# A nanobody against a HutD/Ves family protein

The target was a HutD/Ves family protein from Caulobacteraceae, possibly a single domain of it. All structures and binding outcomes described here were computed, not measured.

Target sequence: MITTVLPASERTATPWKNGGGVTREVAVWPPGSGLDDFDWRVSMAEVREPGAFSLFPGVERCLTVIEGGLRLTFGGGRAVSLNARSEPSIFPGDRACHGLPVGGAVVDLNVMVRRGRFRSQVERLSNARWRPIGDVALLIALEPLSVIEETRSDHRTTLGVLDGLICAFAPAPPPPTLQVGGRALGVSISAL

Starting nanobody (VHH), numbered sequentially along its chain: QVQLQESGGGLVQAGGSLRLSCAASGNISSFSVMGWYRQAPGKEREFVAAIYYNGYTKYADSVKGRFTISRDNAKNTVYLQMNSLKPEDTAVYYCASNYGLYWGQGTQVTVSS

Predicted structure:
Amino acid sequence: MITTVLPASERTATPWKNGGGVTREVAVWPPGSGLDDFDWRVSMAEVREPGAFSLFPGVERCLTVIEGGLRLTFGGGRAVSLNARSEPSIFPGDRACHGLPVGGAVVDLNVMVRRGRFRSQVERLSNARWRPIGDVALLIALEPLSVIEETRSDHRTTLGVLDGLICAFAPAPPPPTLQVGGRALGVSISAL
Amino acid sequence: QVQLQESGGGLVQAGGSLRLSCAASGNISSFSVMGWYRQAPGKEREFVAAIYYNGYTKYADSVKGRFTISRDNAKNTVYLQMNSLKPEDTAVYYCASNYGLYWGQGTQVTVSS
């Protein structure tokens, strides 16, 4: 019902300690939380070089590739290859994971939640009617697009590339359906 | 179009108690989360407490055990019970809803030593 635009141009870049990439925070709860005390966090990473991902105790992580190809290697040598069409990859944020960009730099979206306190879901949208679920939802535009609240067709929001749109509702009554006029990622986070 | 109005602020001696109220113009049972933030002079606004639609509560470490957030859906009101107040609790207290998408105008709390 109520939405706020999170412009891509306002994000602060944080270089990684190893120099192999950059992270930009999209949204965090509670506001002002650091990496040790957030309840949930949505960020974008640019992965330029191979390297180990940071460990986050008690965190479940959902990684979705926006651009490029990324090979993830976990403890025991298991690997997953991801690209911009792959399903989101869910894995423990407190287990070892190594990322290898394939064929150039990678842009990915990361959703991190405290295990046992929150649940997340990321879905790819393309010219879709989307009913946000959970108690907070975030739409990330993958191209310039418009978002229309179905019950308020006069309320149109225009998003540029990688702009976010955040909204929040209790599960009942259900949130309004959004008409998404392009390619986007839909992020849903539920308090447990 | 949601309007939030805080009340219950004032001057209190250290060790005292206050109860803040946040009245909403909309049905608060439809909000995902409601909460309290505070801002002392010259400092950034900081999180104090939140209550989720499912009853889960979260508190800043500085207020745990002293402050209690609650809600009354019939009155469309969220409360912050503040006990054992300290001079460092002096601030303007803001009610917020839906992860900080809506804000009230604030109410002053002053704790004298």

In the starting model, the binder's CDR3 laid Tyr99 against the target's Trp29, Asp135 and Val136, while Ser32 of CDR1 also touched Asp135. In CDR2, Tyr52 hydrogen-bonded to the target's Trp29 and rested on Phe118 and Ala191. Its neighbor Asn54 hydrogen-bonded to the backbone of Leu192, Tyr56 lay along Arg117, and Lys58 formed a salt bridge with Asp39. Both Lys58 and the framework's Phe47 met the target's Pro30.

Each trial was made from the best design so far, called the working design, and compared with it.

## CDR3 and the surfaces around Trp29 and Ile2

Trial 1 made the substitution Y99K, which the modeling suggested would greatly loosen binding. The binder's Tyr99 had covered the target's Trp29, Asp135 and Val136, and with lysine no reliable pose emerged. A positive charge might seem suited to Asp135, but this largely nonpolar patch probably needed the ring. Tyr99 stayed.

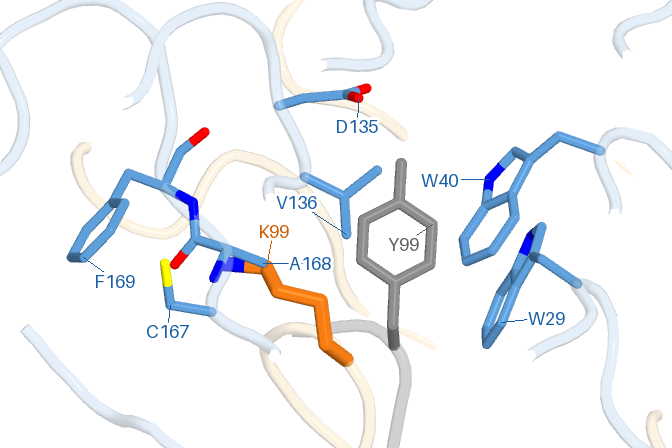
Y99K laid onto the earlier design's pose near the target's Trp29, Asp135 and Val136, with the old side chain gray, the new one orange and target residues blue. Only one of the repeated predictions is pictured each time, with dashes for its possible hydrogen bonds; the text counts only contacts that most of the models share.

In trial 2, the binder bearing Y102N was predicted to outperform the working design. At this CDR3 position tyrosine had made no lasting contact, whereas asparagine reached the target's Ile2. The binder's Asn98 also gained Ile2, and its Leu101 gained Ile166. A smaller residue may have let the loop settle closer to these strands. Y102N was carried forward.

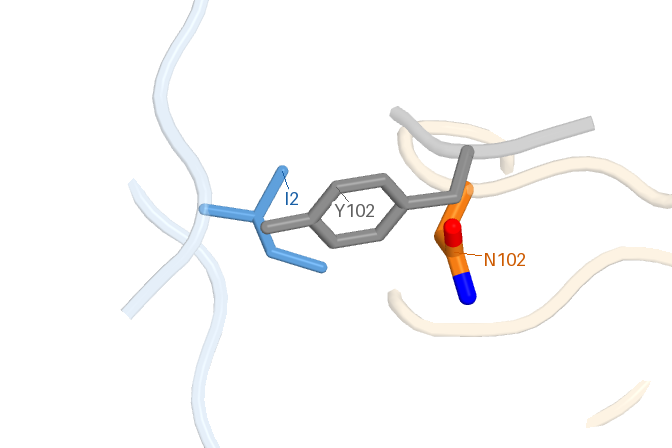
Y102N beside the target's Ile2.

## CDR2 and the charged patch at Asp39 and Arg117

Trial 3 combined Y53F, Y56R, K58R and L101Y, and against the working design the set likely won on predicted binding. The binder's Tyr53 had only grazed the target's Ala191, while the less polar Phe53 settled on Ala191 and Leu192. Arg56 still lay along the target's Arg117, but gave up tyrosine's hydrogen bond and brought like charges together. Arg58 preserved lysine's salt bridge to Asp39 and its hydrogen bond to the Asp37 backbone.

In CDR3, Tyr101 kept leucine's contacts with the target's Ile166 and Ala168 and exchanged Ile2 for Thr4. The binder's Phe47 gained Trp29, and its Asn98 left Ile2. This trial could not assign credit to any one substitution, and all four were carried forward.

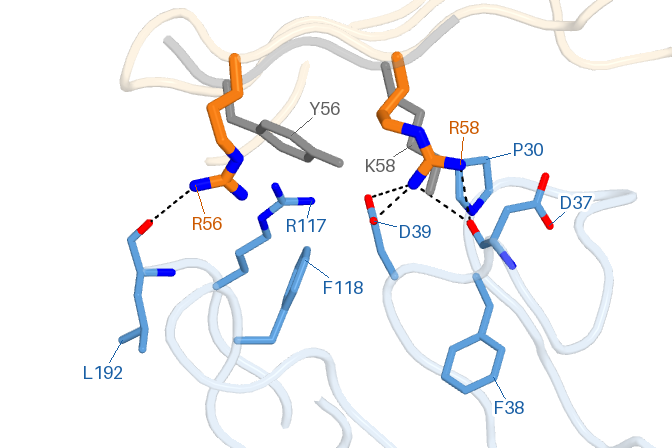
K58R and Y56R near the target's Pro30, Asp37, Asp39 and Arg117.

Trial 4 introduced R56W, with which the binder was expected to bind less tightly. Tryptophan stayed against the target's Arg117 and removed the like-charge pairing, so the contacts did not explain the loss. A flexible, water-friendly side chain may have suited this charged spot better than a bulky ring. Arg56 remained.

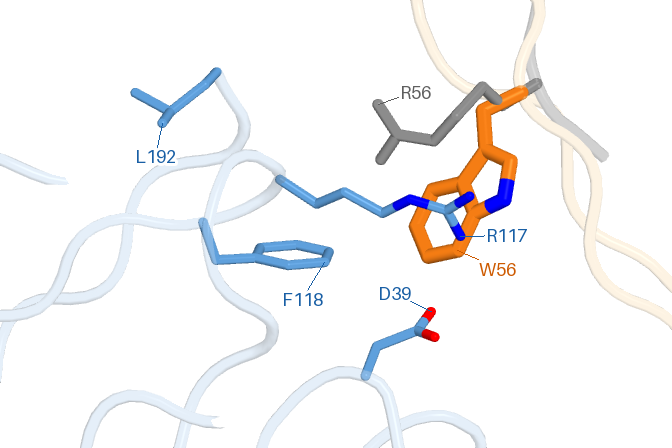
R56W near the target's Asp39, Arg117 and Phe118.

## CDR1 and CDR3 along Asp135 and the Phe169 loop

Trial 5 combined S30T, S32Y, Y99F and Y101H, and this variant was predicted to bind far less avidly than the working design. The model could not place it with any certainty. Beforehand, the binder's Ser30 had brushed the target's Pro171, Ser32 had hydrogen-bonded to Asp135, Tyr99 had filled the patch around Trp29 and Trp40, and Tyr101 had covered Thr4, Ile166 and Ala168. Crowding at position 32 or loss of the Tyr99 hydroxyl could have been responsible, but neither was isolated. None of the substitutions was kept.

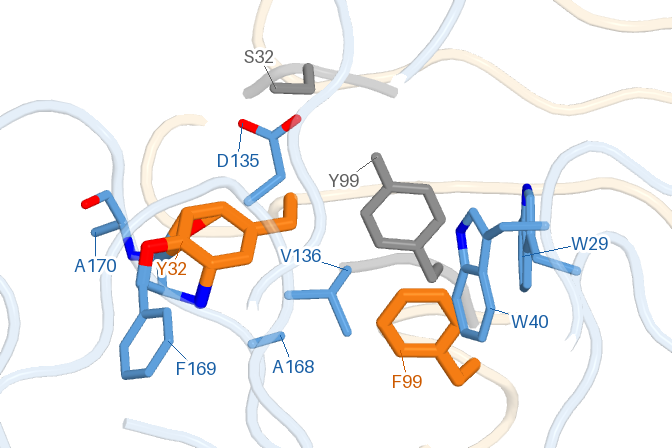
Y99F and S32Y near the target's Trp29, Trp40, Asp135 and Val136.

For trial 6, the modeled complex suggested that N102V tightened binding. The binder's Asn102 had touched the target's Ile2, while valine made no persistent contact, so direct packing did not account for the gain. Tyrosine, asparagine and valine had been successively better here, perhaps because a compact, β-branched residue best supported the base of CDR3. N102V joined the working design.

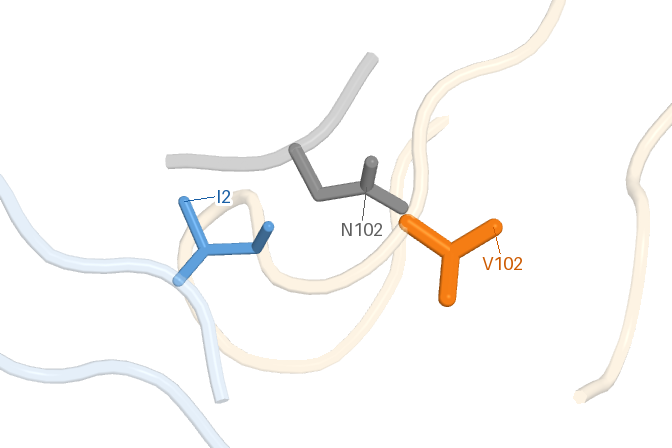
N102V beside the target's Ile2.

In trial 7, the binder bearing N98A was predicted to underperform the working design by a wide margin. Asn98 of CDR3 had hydrogen-bonded to the backbone of the target's Phe169, whereas alanine offered only contact with Ile2. The pose shifted, taking the binder's Phe53 off Ala191 and Leu192 and bringing its Arg58 near the like-charged Arg117. The hydrogen bond had probably helped orient the whole nanobody, and Asn98 was retained.

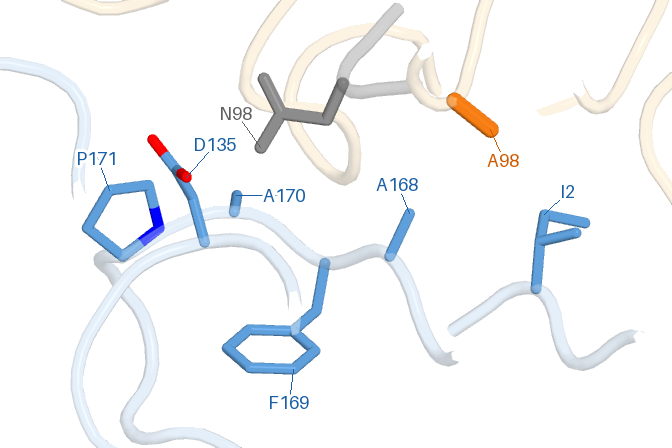
N98A near the target's Ile2, Ala168 and Phe169.

Trial 8 tested S30A in CDR1, which lost heavily to the working design on computed binding. Serine had only skimmed the target's Pro171, while alanine formed a backbone-to-backbone hydrogen bond with Ala170. The binder's Asn98 gained Ala168 and Tyr99 gained Phe118, but Tyr101 left Met1 and Phe169 and picked up Ile166. These mixed changes did not clearly explain so large a loss, though the serine hydroxyl may have helped shape CDR1. Ser30 stayed.

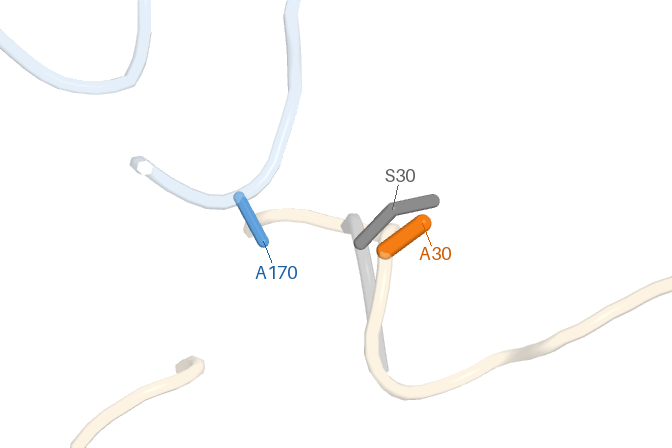
S30A beside the target's Ala170, with the old binder laid onto the new pose.

## Around Trp29 and Leu192

With A50T, in trial 9, the binder was expected to bind much less tightly. Ala50 of CDR2 had lightly touched the target's Trp29. Threonine grazed both Trp29 and Pro30, and the binder's Tyr52 gained packing against Asp39. No lost contact explained the result, but a branched, polar side chain may have fitted poorly so close to these rings. Ala50 was kept.

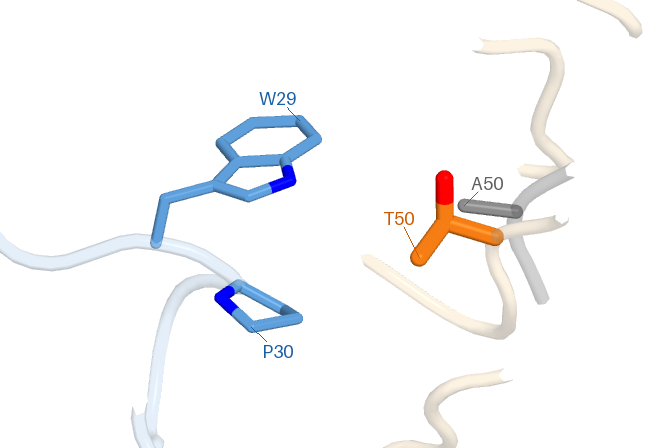
A50T beside the target's Trp29 and Pro30.

The Y99W variant of trial 10 was predicted to bind far less avidly than the working design. Tryptophan met the same target residues as tyrosine, namely Trp29, Trp40, Asp135 and Val136, so the contacts gave no reason. Taken with Y99K, the result suggested a site matched to tyrosine's shape and perhaps its hydroxyl, where aromatic character alone was not enough. Tyr99 remained.

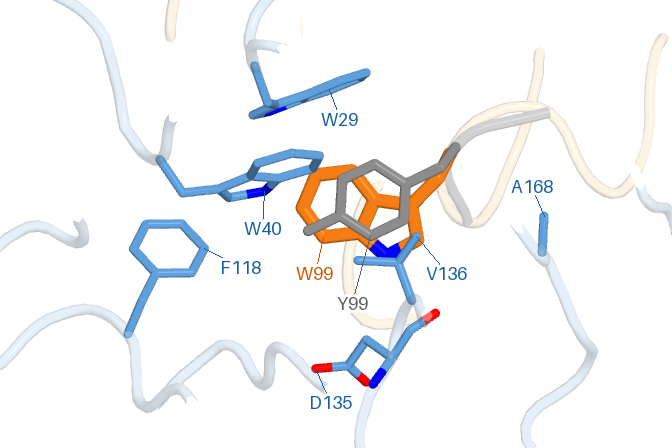
Y99W among the target's Trp29, Trp40, Asp135 and Val136.

In trial 11, modeling of N54Y pointed to much looser binding. Asn54 of CDR2 had hydrogen-bonded to the backbone of Leu192, the target's last residue, and the tyrosine variant found no dependable binding position. A long ring probably could not reproduce the short amide's bond and may have crowded the site. Asn54 was retained.

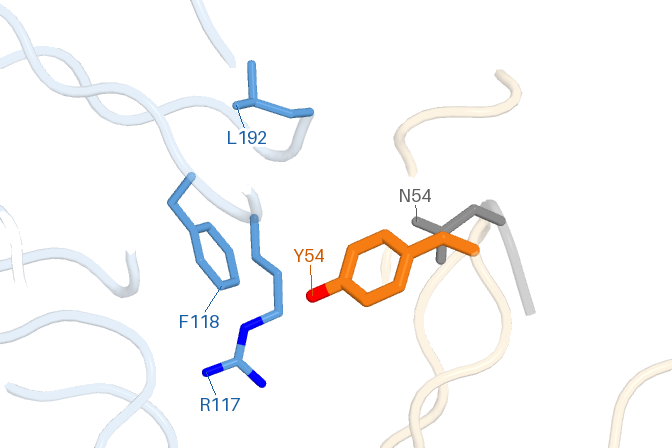
N54Y near the target's Arg117, Phe118 and Leu192.

In trial 12, the binder bearing V33T was predicted to fall far short of the working design. Val33 of CDR1 had just reached the target's Trp29, and threonine made no stable contact. The binder's Tyr52 gained packing on Trp29, while its Tyr101 lost Met1. Since valine and threonine are similar in shape, the likely cost was a hydroxyl in a nonpolar setting. Val33 stayed.

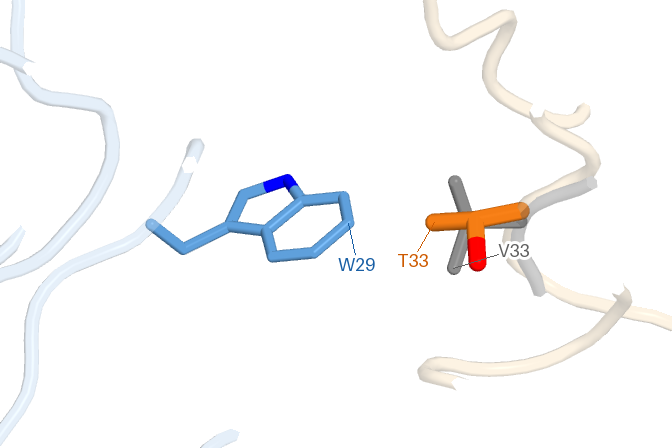
V33T beside the target's Trp29.

## The aromatic residues of CDR2 and CDR3

Trial 13 combined Y52F, F53W, R56A and Y101I, and against the working design the set lost badly on predicted binding. The binder's Phe52 still rested on the target's Phe118 and Ala191, but lacked the hydroxyl that had bonded to Trp29 and Asp39. Trp53 kept Leu192 but lost Ala191, and Ala56 no longer reached Arg117. Ile101 held Ala168 while trading Met1, Phe169 and Ala170 for Val136 and Ile166. The lost hydrogen bonds were a plausible cause, but the blame could not be apportioned. All four substitutions were dropped.

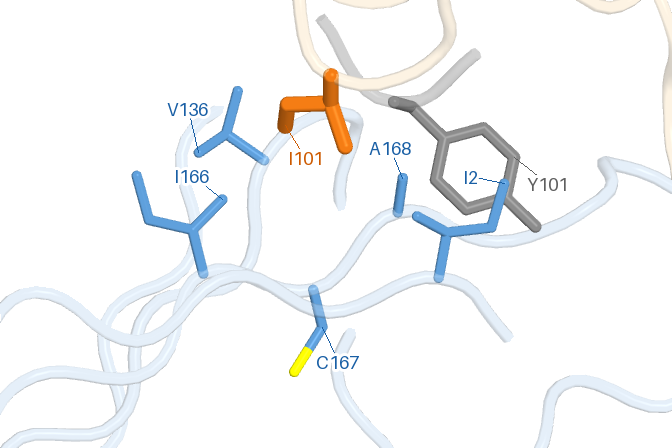
Y101I near the target's Val136, Ile166 and Ala168, with the old binder laid onto the new pose.

With F53L, in trial 14, the binder was expected to bind about as tightly as before. Leucine gave up phenylalanine's contacts with the target's Ala191 and Leu192, which suggested that this packing contributed little. The working design kept Phe53.

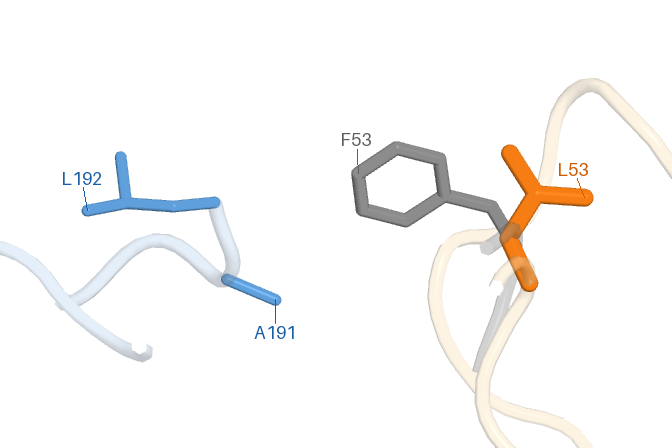
F53L beside the target's Ala191 and Leu192.

The Y101L variant of trial 15 was predicted to bind less avidly than the working design. Tyrosine had spanned the target's Met1, Ala168, Phe169 and Ala170, whereas leucine turned to Ile2 and Ile166. The pose shifted, with the binder's Phe47 leaving Pro31 and its Phe53 leaving Ala191 and Leu192. This reversal isolated one substitution from trial 3 and suggested that L101Y had contributed to that gain. Tyr101 stayed.

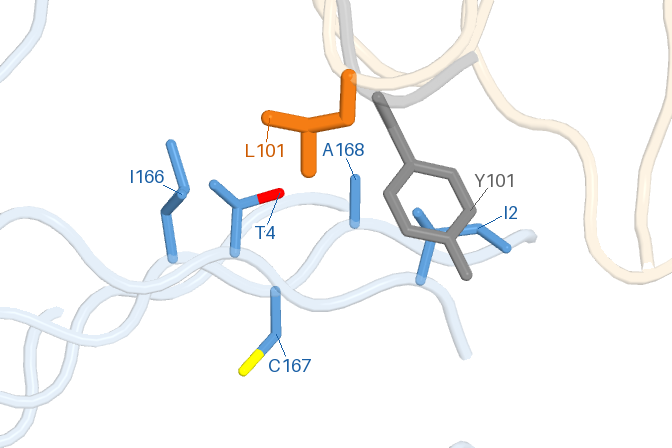
Y101L near the target's Ile2, Ile166 and Ala168, with the old binder laid onto the new pose.

## The overall design and the target's preferences

The best design came from trial 6 and differed from the start by Y53F, Y56R, K58R, L101Y and Y102V. It was predicted to bind far better than the starting nanobody, with a confidently modeled interface.

Final sequence: QVQLQESGGGLVQAGGSLRLSCAASGNISSFSVMGWYRQAPGKEREFVAAIYFNGRTRYADSVKGRFTISRDNAKNTVYLQMNSLKPEDTAVYYCASNYGYVWGQGTQVTVSS

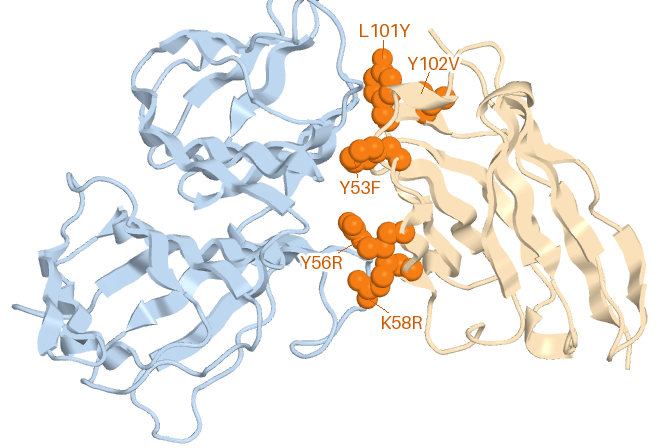
The whole final complex, with the target pale blue, the binder pale orange and side chains that differ from the start shown as orange spheres.

The predictions favored a binder with tyrosine at position 99, on the target's Trp29, Trp40, Asp135 and Val136, and another at 101, across Met1 and the stretch from Ala168 to Ala170. They also favored asparagines at 54 and 98, bonded to the target's backbone at Leu192 and Phe169. Near the target's Trp29, the binder did best with small nonpolar residues, Val33 and Ala50. Serine was preferred at 30 and valine at 102, although neither made much contact.

The binder's Tyr52 hydrogen bonds, Ser32 against Asp135 and the salt bridge from position 58 to Asp39 were all part of the best model, though none was tested alone. Position 53 accepted phenylalanine or leucine, and position 56 preferred arginine to tryptophan despite the target's nearby Arg117.

The predictions argued against lysine or tryptophan at the binder's position 99, threonine at 33 or 50, alanine at 30 or 98, tyrosine at 54 and leucine at 101. Added contacts and seemingly conservative substitutions were both poor guides to predicted binding on this surface.